# Shaping a minibinder against a MafI family immunity protein

The target is a MafI family immunity protein from Bacteroidota, or possibly one domain of it.

Target sequence: MKLKSIFGNTLKNEIRDLSENILNDQWKSRIESTEIDSAGIMDCEEIISEFLEQNEFGCAFEHLTYVISETETNLTSEQANRIKQLNKKLNS

Starting binder, 90 residues: MNEEEKKKIIKELREIYKEAYVILREVYREFRRLLREGKGGGGEEQEKIRIARMRYLAGIQIMIILQRIIDNEDVTEEDLEELAELFKKL

Modelled complex:
Amino acid sequence: MKLKSIFGNTLKNEIRDLSENILNDQWKSRIESTEIDSAGIMDCEEIISEFLEQNEFGCAFEHLTYVISETETNLTSEQANRIKQLNKKLNS
Amino acid sequence: MNEEEKKKIIKELREIYKEAYVILREVYREFRRLLREGKGGGGEEQEKIRIARMRYLAGIQIMIILQRIIDNEDVTEEDLEELAELFKKL
């Protein structure tokens, strides 16, 4: 296993794990009931996953933040901190 | 800006939001297409991907800013300057 591959998988998994933690089943149920019709919201899980598989980590993260903002999703303190740390990693 | 100017600008920004939404869908579709078909291609294909990524990210930021302005019913001159720069990328 190459060291570069290990670091890349860690960032990919970190973004995927946070997105699944924030955009969970309860979130999905809420969004379906609100009939939001903004671009990239109802299929956001597919979009984020595709960006991650293409190693577009910045775009995956930015799409996650777009979804959070567009749907006015409340974050726990832990989730907000993880967003902040990922933003720092991705824009450094 | 006074309140009357802000209200007029926000009214215009609501219409712009509708247009930006449509544009973002097309920008995103093109970016996905290029990623699926052009990954691993030569320099010309990589440049197309770079441009599409830039347009997508600009479109996303435009939507976020516009949504905040519309929801808060408040806009600053800094917001307008930022939107103008982002629209140049789109």
């Amino acid at each position: 296993m190459k060291l570069k591959s290990i670091f890349g998988n860690t960032l990919k998994n970190e973004i995927r794990d946070l997105s699944e933690n924030i955009l969970n089943d309860q979130w999905k149920s809420r969004i379906e009931s609100t009939e939001i019709d903004s671009a990239g919201i109802m299929d956001c899980e597919e979009i984020i996953s595709e960006f991650l598989e293409q190693n577009e980590f910045g775009c995956a993260f930015e799409h996650l933040t777009y979804v959070i903002s567009e749907t006015e999703t409340n974050l726990t303190s832990e989730q907000a901190n993880r967003i902040k740390q990922l933003n720092k990693k991705l824009n450094s | 800006m006074n309140e009357e100017e802000k209200k007029k600008i926000i009214k215009e920004l609501r219409e712009i939001y509708k247009e930006a939404y449509v544009i973002l869908r097309e920008v995103y579709r093109e970016f996905r297409r290029l990623l699926r078909e052009g990954k691993g291609g030569g320099g010309e294909e990589q440049e197309k991907i770079r441009i599409a990524r830039m347009r997508y990210l600009a479109g996303i930021q435009i939507m976020i800013i516009l949504q905040r302005i519309i929801d808060n019913e408040d806009v600053t001159e800094e917001d307008l300057e930022e939107l103008a720069e982002l629209f140049k990328k789109l």

The site is mostly helical. Target I47, F51, C59 and Y66 offer nonpolar surface among the acidic target residues E50, E56, E62 and E70, and a target loop contributes D37 to G40. The binder meets this surface with helix 1 (positions 17 to 36 at the interface) and helix 2 (53 to 71).

All structures and effects on binding described here are computed, not measured. Each mutant is made from, and compared with, the template, meaning the best design so far. Residues belong to the binder unless marked as the target's.

## 1. Y21D/Q67T

Y21 lies along target D37 to A39, hydrogen bonding to the backbone, while Q67 grazes target E70. In the prediction, the pair seems to help binding greatly, and this mutant becomes the template. D21 hydrogen bonds to the backbone of target A39, and T67 to target E70. The smaller aspartate may let helix 1 settle closer, since Y17, L24 and R25 also gain loop contacts.

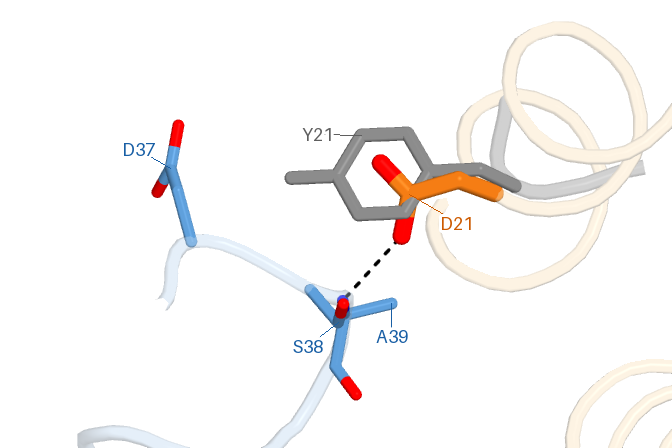
Y21D beside target D37, S38 and A39, with the old side chain gray, the new one orange and target residues blue. The close-ups each come from a single predicted structure, whose polar contacts are dashed; the description keeps to bonds found in a majority of the models.

## 2. R25F/R53E

R25 forms a salt bridge with target D37, as R53 does with target E56. Predicted binding drops sharply, so the template stays. F25 keeps only its contact with target A39, and E53 puts a negative charge beside target E56. Turning attraction into repulsion probably contributes to the loss.

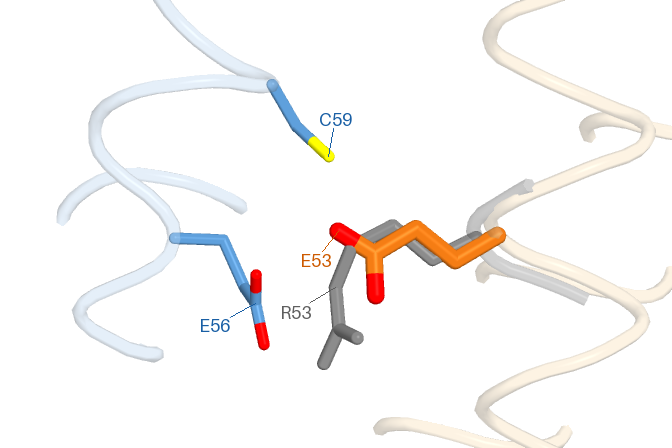
R53E with target E56 and C59.

## 3. R32T/I64K

R32 pairs with target E46 and E50, and I64 rests on target Y66 and S69. After these substitutions, the binder is expected to bind tighter and becomes the template. T32 sits against target E50 and F51. K64 forms a salt bridge with target E62 and a hydrogen bond to target T65, which may outweigh the lost arginine pairings.

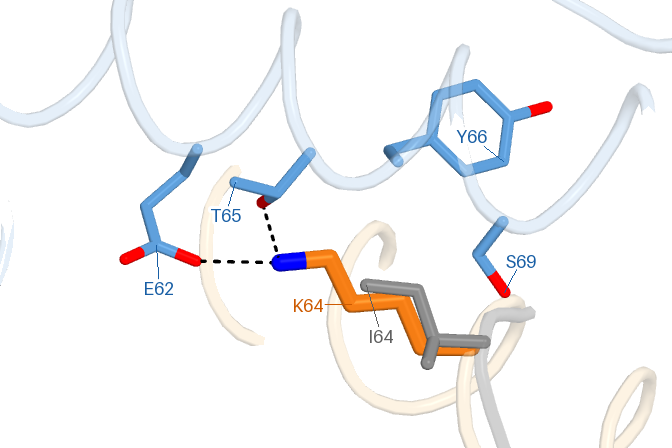
I64K among target E62, T65, Y66 and S69.

## 4. T32L/T67Q

T32 touches target E50 and F51, and T67 hydrogen bonds to target E70. Modelled affinity is essentially unchanged, and the template is kept. L32 reaches the same neighbours, suggesting that extra bulk buys little here. Q67 leans on target E70 without the hydrogen bond.

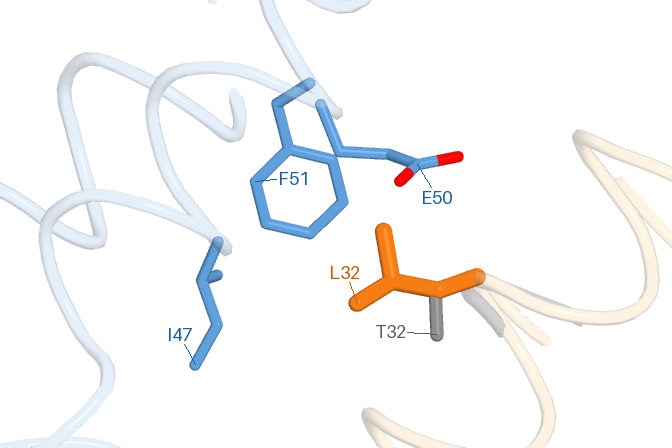
T32L near target I47, E50 and F51.

## 5. Y28M/L35I

Y28 hydrogen bonds to target D43 and touches target I47, while L35 contacts target F51, Q54 and E56. For predicted binding, the pair is neutral and is not adopted. M28 shifts to target A39, G40 and H63, perhaps an even trade, and I35 preserves leucine's contacts.

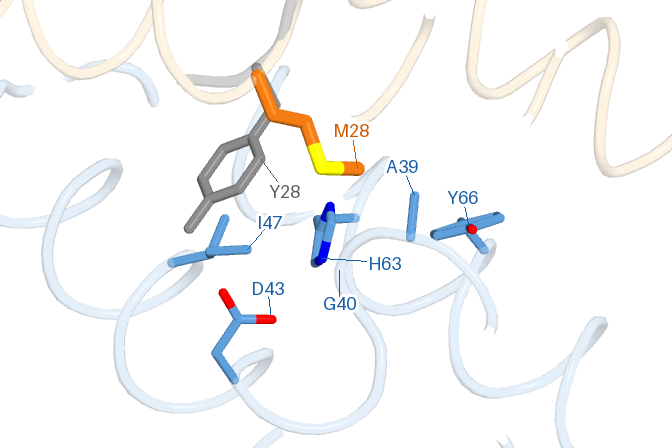
Y28M amid target A39, G40, D43, I47, H63 and Y66.

## 6. D21V/F31M

D21 hydrogen bonds to the backbone of target A39, and F31 nestles against target F51, E56 and C59. The pair seems to hurt computed binding badly and is discarded. V21 cannot make that hydrogen bond, M31 misses target C59, and R25 lets go of target D37. Either substitution could be responsible.

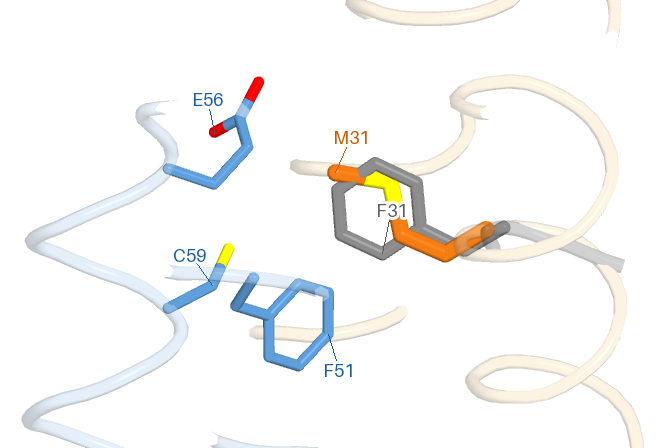
F31M against target F51, E56 and C59.

## 7. F31I/R53H

F31 and R53 converge from different helices on target E56 and C59, with F31 also touching target F51. Predicted binding falls steeply, and the template stands. I31 reaches only target F51, while H53 touches target E56 without a salt bridge. Histidine, shorter and mostly uncharged, is probably a poor stand-in for arginine.

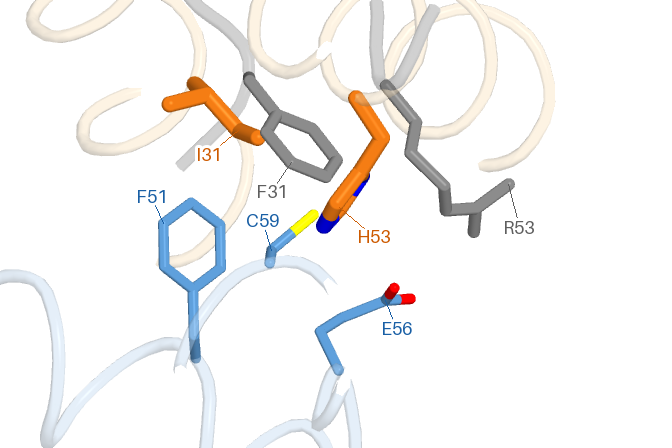
R53H and F31I with target F51, E56 and C59.

## 8. L35N/K39Q

L35 lies against target F51, Q54 and E56, while K39, in a binder loop, only brushes target Q54. After the change, the binder is predicted to bind more loosely, so neither substitution is kept. N35 hydrogen bonds to target E56 but leaves target F51. The polar contact apparently fails to repay the lost hydrophobic packing.

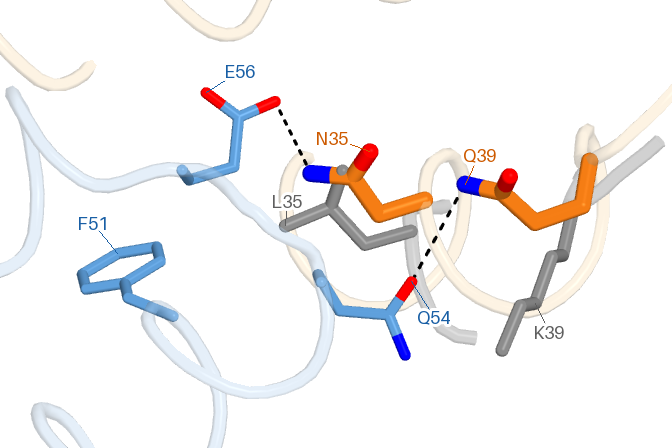
L35N and K39Q near target F51, Q54 and E56.

## 9. Y56T/L57W/I60N/M63W

Together, these helix 2 residues cover target F51, C59, E62, H63 and Y66, with Y56 hydrogen bonding to the histidine. Predicted affinity is greatly reduced, and the template remains. The mutant cannot be placed reliably on the target, so its contacts are unknown. Shrinking some side chains while enlarging others plausibly spoils the fit.

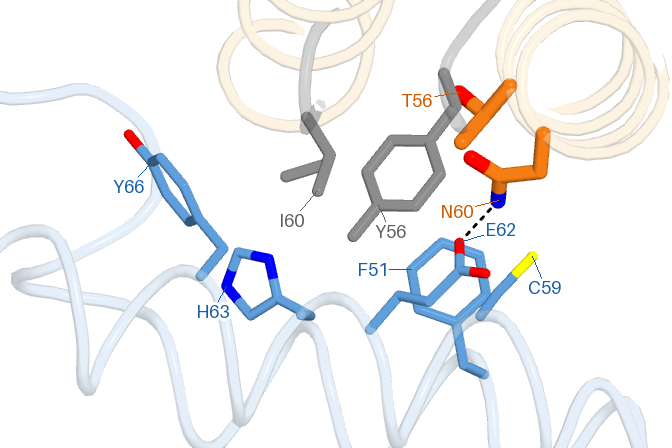
Y56T and I60N with target F51, C59, E62, H63 and Y66.

## 10. L35S/R53F

L35 touches target F51, Q54 and E56, and R53 pairs with that same glutamate. For computed binding, the combination is strongly detrimental and is dropped. No trustworthy bound arrangement emerges, although losing both a hydrophobic side chain and a complementary charge is a reasonable explanation.

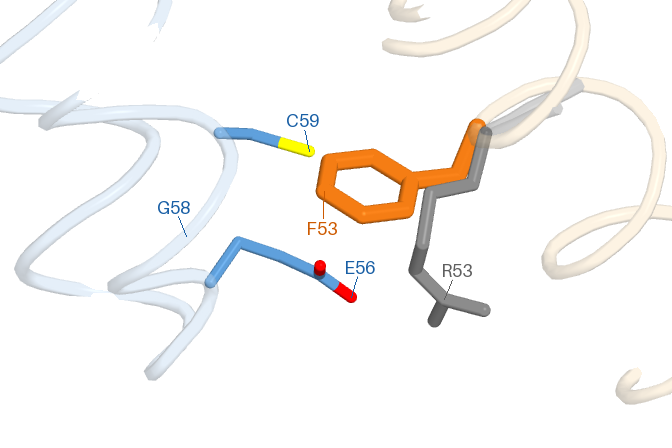
R53F laid onto the template's pose, beside target E56, G58 and C59.

## 11. D21A/F31L/K64T/T67D

D21 bonds to the target loop, F31 contacts target F51, E56 and C59, K64 pairs with target E62, and T67 bonds to target E70. The set seems to hurt modelled binding severely and is not carried forward. A21 and T64 hardly reach the target, L31 retains only target F51, and D67 faces the like charge of target E70. The cost may well be shared.

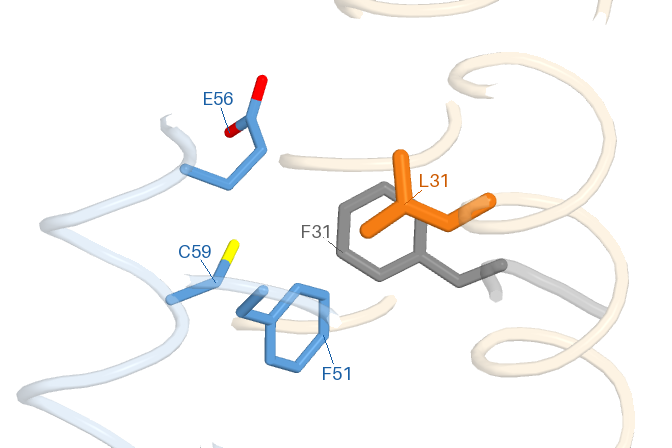
F31L beside target F51, E56 and C59.

## 12. Y17N/Y56V

Y17 hydrogen bonds to target S38 and E70, while Y56 bonds to target H63 and covers target F51 and C59. Expected binding drops a long way, leaving the template in place. N17 has no lasting contact, and V56 only skims the surface. Y28 picks up target F51 and H63 but apparently cannot make up for the missing rings.

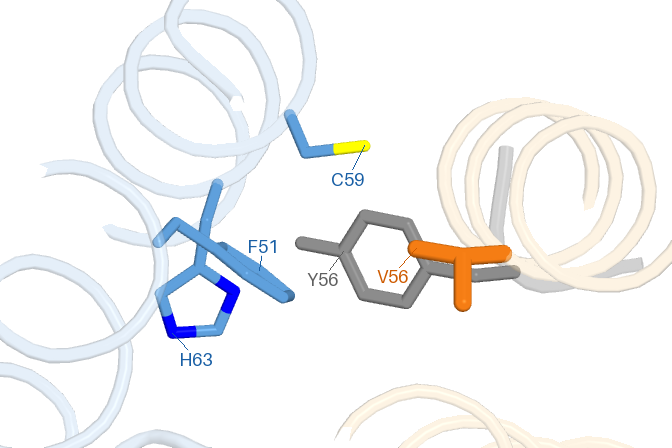
Y56V with target F51, C59 and H63.

## 13. Y17K/Y28I/T67Q/D71V

Y17 and T67 hydrogen bond to target E70, Y28 bonds to target D43, and D71 sits near the like charge of target E72. After these substitutions, the binder is predicted to bind tighter and becomes the template. K17 forms a salt bridge with target E70, I28 touches target A39 and I47, Q67 bonds to the backbone of target S69 and E70, and V71 rests on target E72. Better charge matching is a likely reason, though no substitution is tested alone.

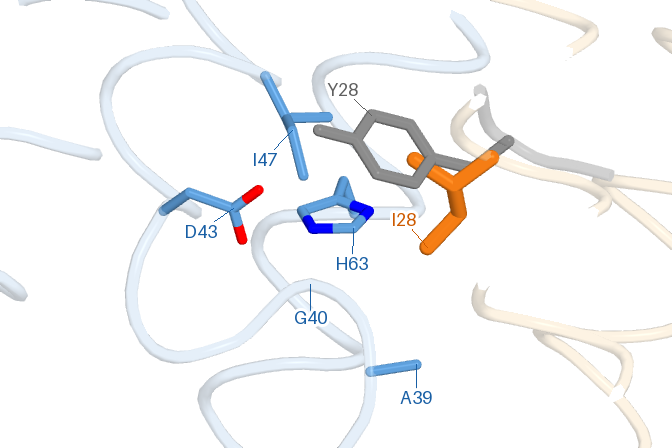
Y28I among target A39, G40, D43, I47 and H63.

## 14. I28S/L57R

I28 contacts target A39 and I47, and L57 contacts target C59 and E62. Computed affinity is about the same, so the template holds. S28 scarcely reaches target I47. R57 gains a salt bridge to target E62 while K64 loses its own, suggesting that the glutamate simply changes partners.

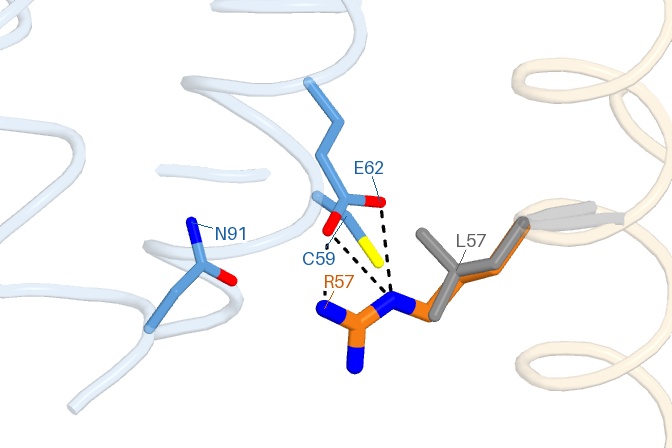
L57R near target C59, E62 and N91.

## 15. D21N/G42S/R53K/Q67R

D21 and Q67 hydrogen bond to the target's backbone, R53 pairs with target E56, and loop residue G42 has no stable contact. For predicted binding, the set is neutral and is not retained. N21 bonds to the backbone of target D37 and A39, and K53 keeps the salt bridge, so both seem to conserve the useful chemistry. S42 stays unengaged. R67 adds salt bridges to target E70 and E72, and the contacts do not clearly explain why no gain follows.

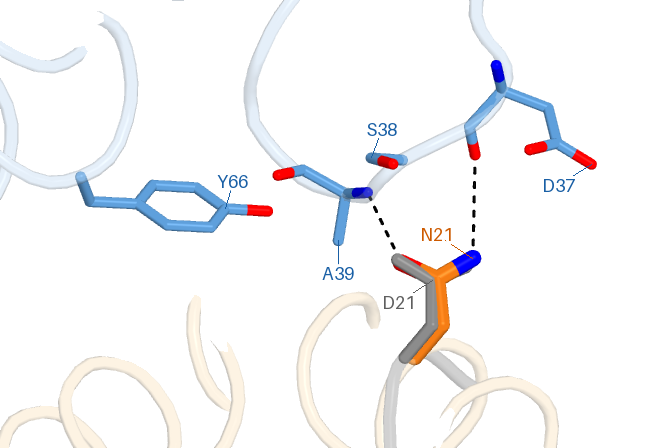
D21N with target D37, S38, A39 and Y66.

## 16. R25G/R36K

R25 bonds to the backbone of target D37 and touches target A39, while R36 rests on target E50. The pair seems not to matter for modelled binding, and the template stays. K36 keeps its contact, but G25 nearly loses touch. R25 thus looks dispensable in this template, which points tentatively to R53E as the problem in mutant 2.

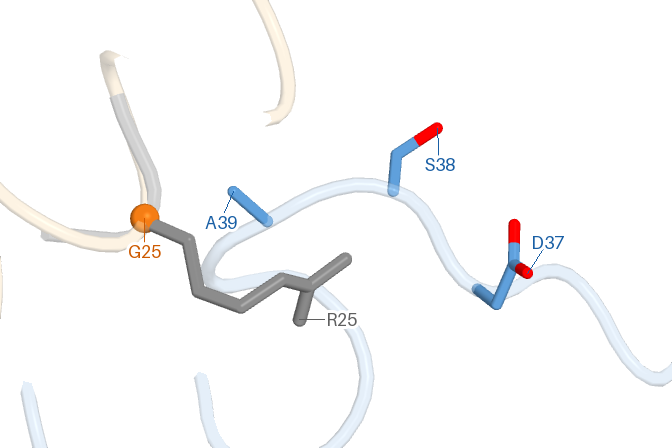
R25G beside target D37, S38 and A39.

## 17. L24F/K64M

L24 spans target A39 and Y66, while K64 pairs with target E62 and lies along target T65 and Y66. Predicted binding stays level, and the template is kept. F24 has the same partners as leucine. M64 contacts target T65, Y66 and S69, so nonpolar packing may compensate for lysine's polar bonds.

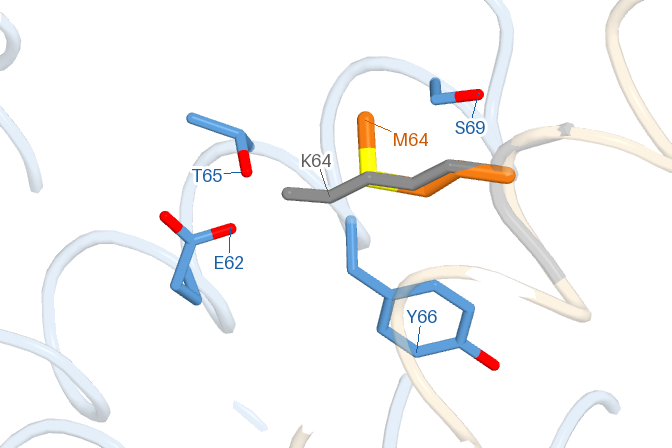
K64M against target E62, T65, Y66 and S69.

## 18. K39R/K64R

K39 grazes target Q54, and K64 engages target E62, T65 and Y66. After both substitutions, the binder is expected to bind as before, and neither is adopted. R39 remains peripheral, while R64 keeps the polar bonds to target E62 and T65, consistent with a conservative exchange.

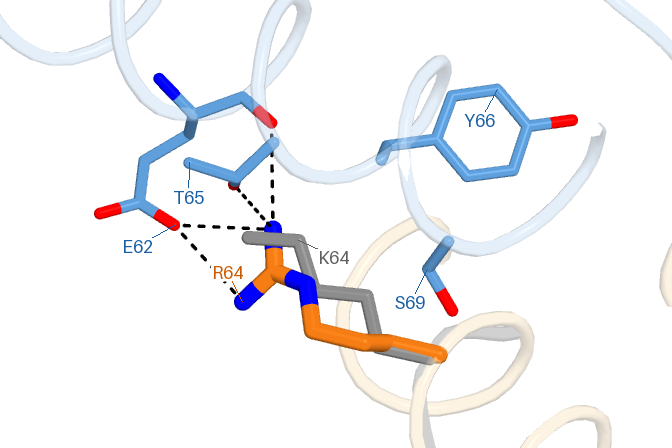
K64R with target E62, T65, Y66 and S69.

## 19. R25H/R36K

R25 contacts target D37 and A39, and R36 touches target E50. Predicted affinity is effectively unchanged, so the template stands. H25 reproduces the hydrogen bond to the backbone of target D37, and K36 still meets target E50. Neither position appears to need arginine.

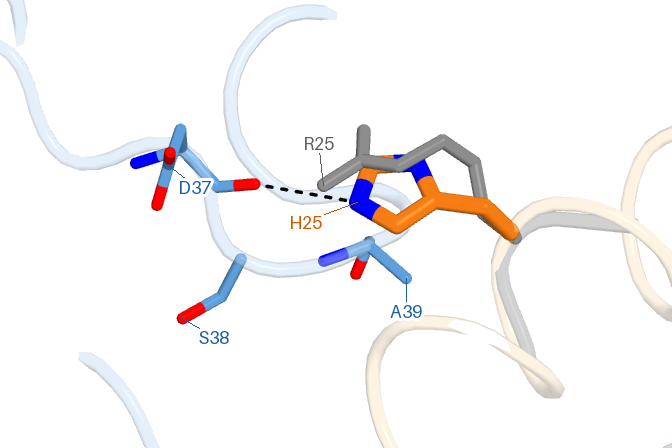
R25H near target D37, S38 and A39.

## What this target wants from a binder

The best design is mutant 13, which carries Y17K/Y21D/Y28I/R32T/I64K/D71V relative to the start, with position 67 back at glutamine. Its interface is modelled with confidence, and its predicted binding is far better than the starting binder's.

Final sequence: MNEEEKKKIIKELREIKKEADVILREVIREFTRLLREGKGGGGEEQEKIRIARMRYLAGIQIMKILQRIIVNEDVTEEDLEELAELFKKL

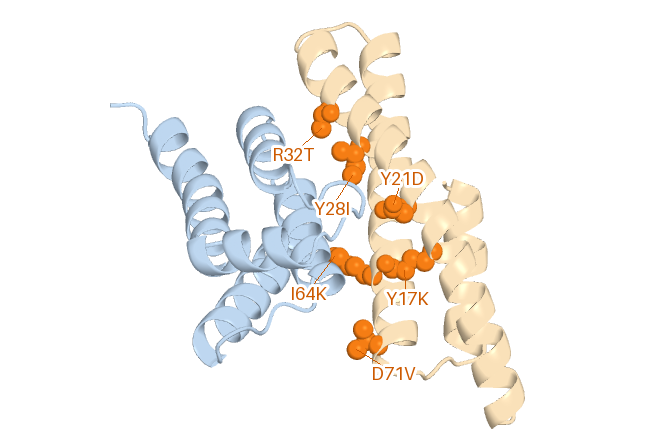
The final complex, with the target pale blue, the binder pale orange and side chains that differ from the start as orange spheres.

Every mutant combines substitutions, so preferences at single positions are inferences. The predictions favor a hydrophobic core around target F51 and C59, built from aromatic F31 and Y56 with leucine or isoleucine at 35. Beside it, they favor arginine or lysine at 53 for target E56. The best design also keeps L24, I60 and M63 against target Y66.

At the edges, the predictions favor aspartate or asparagine at 21 to hydrogen bond with the target loop, and neutral or positive residues at 17, 67 and 71 facing target E70 and E72. Position 64 suits a long side chain such as lysine, arginine or methionine, while 25, 28 and 32 tolerate variety. The changes to avoid are removing the rings at 31 or 56, making 35 small and polar, making 21 nonpolar, losing the positive charge at 53, and placing acidic side chains against the target's glutamates.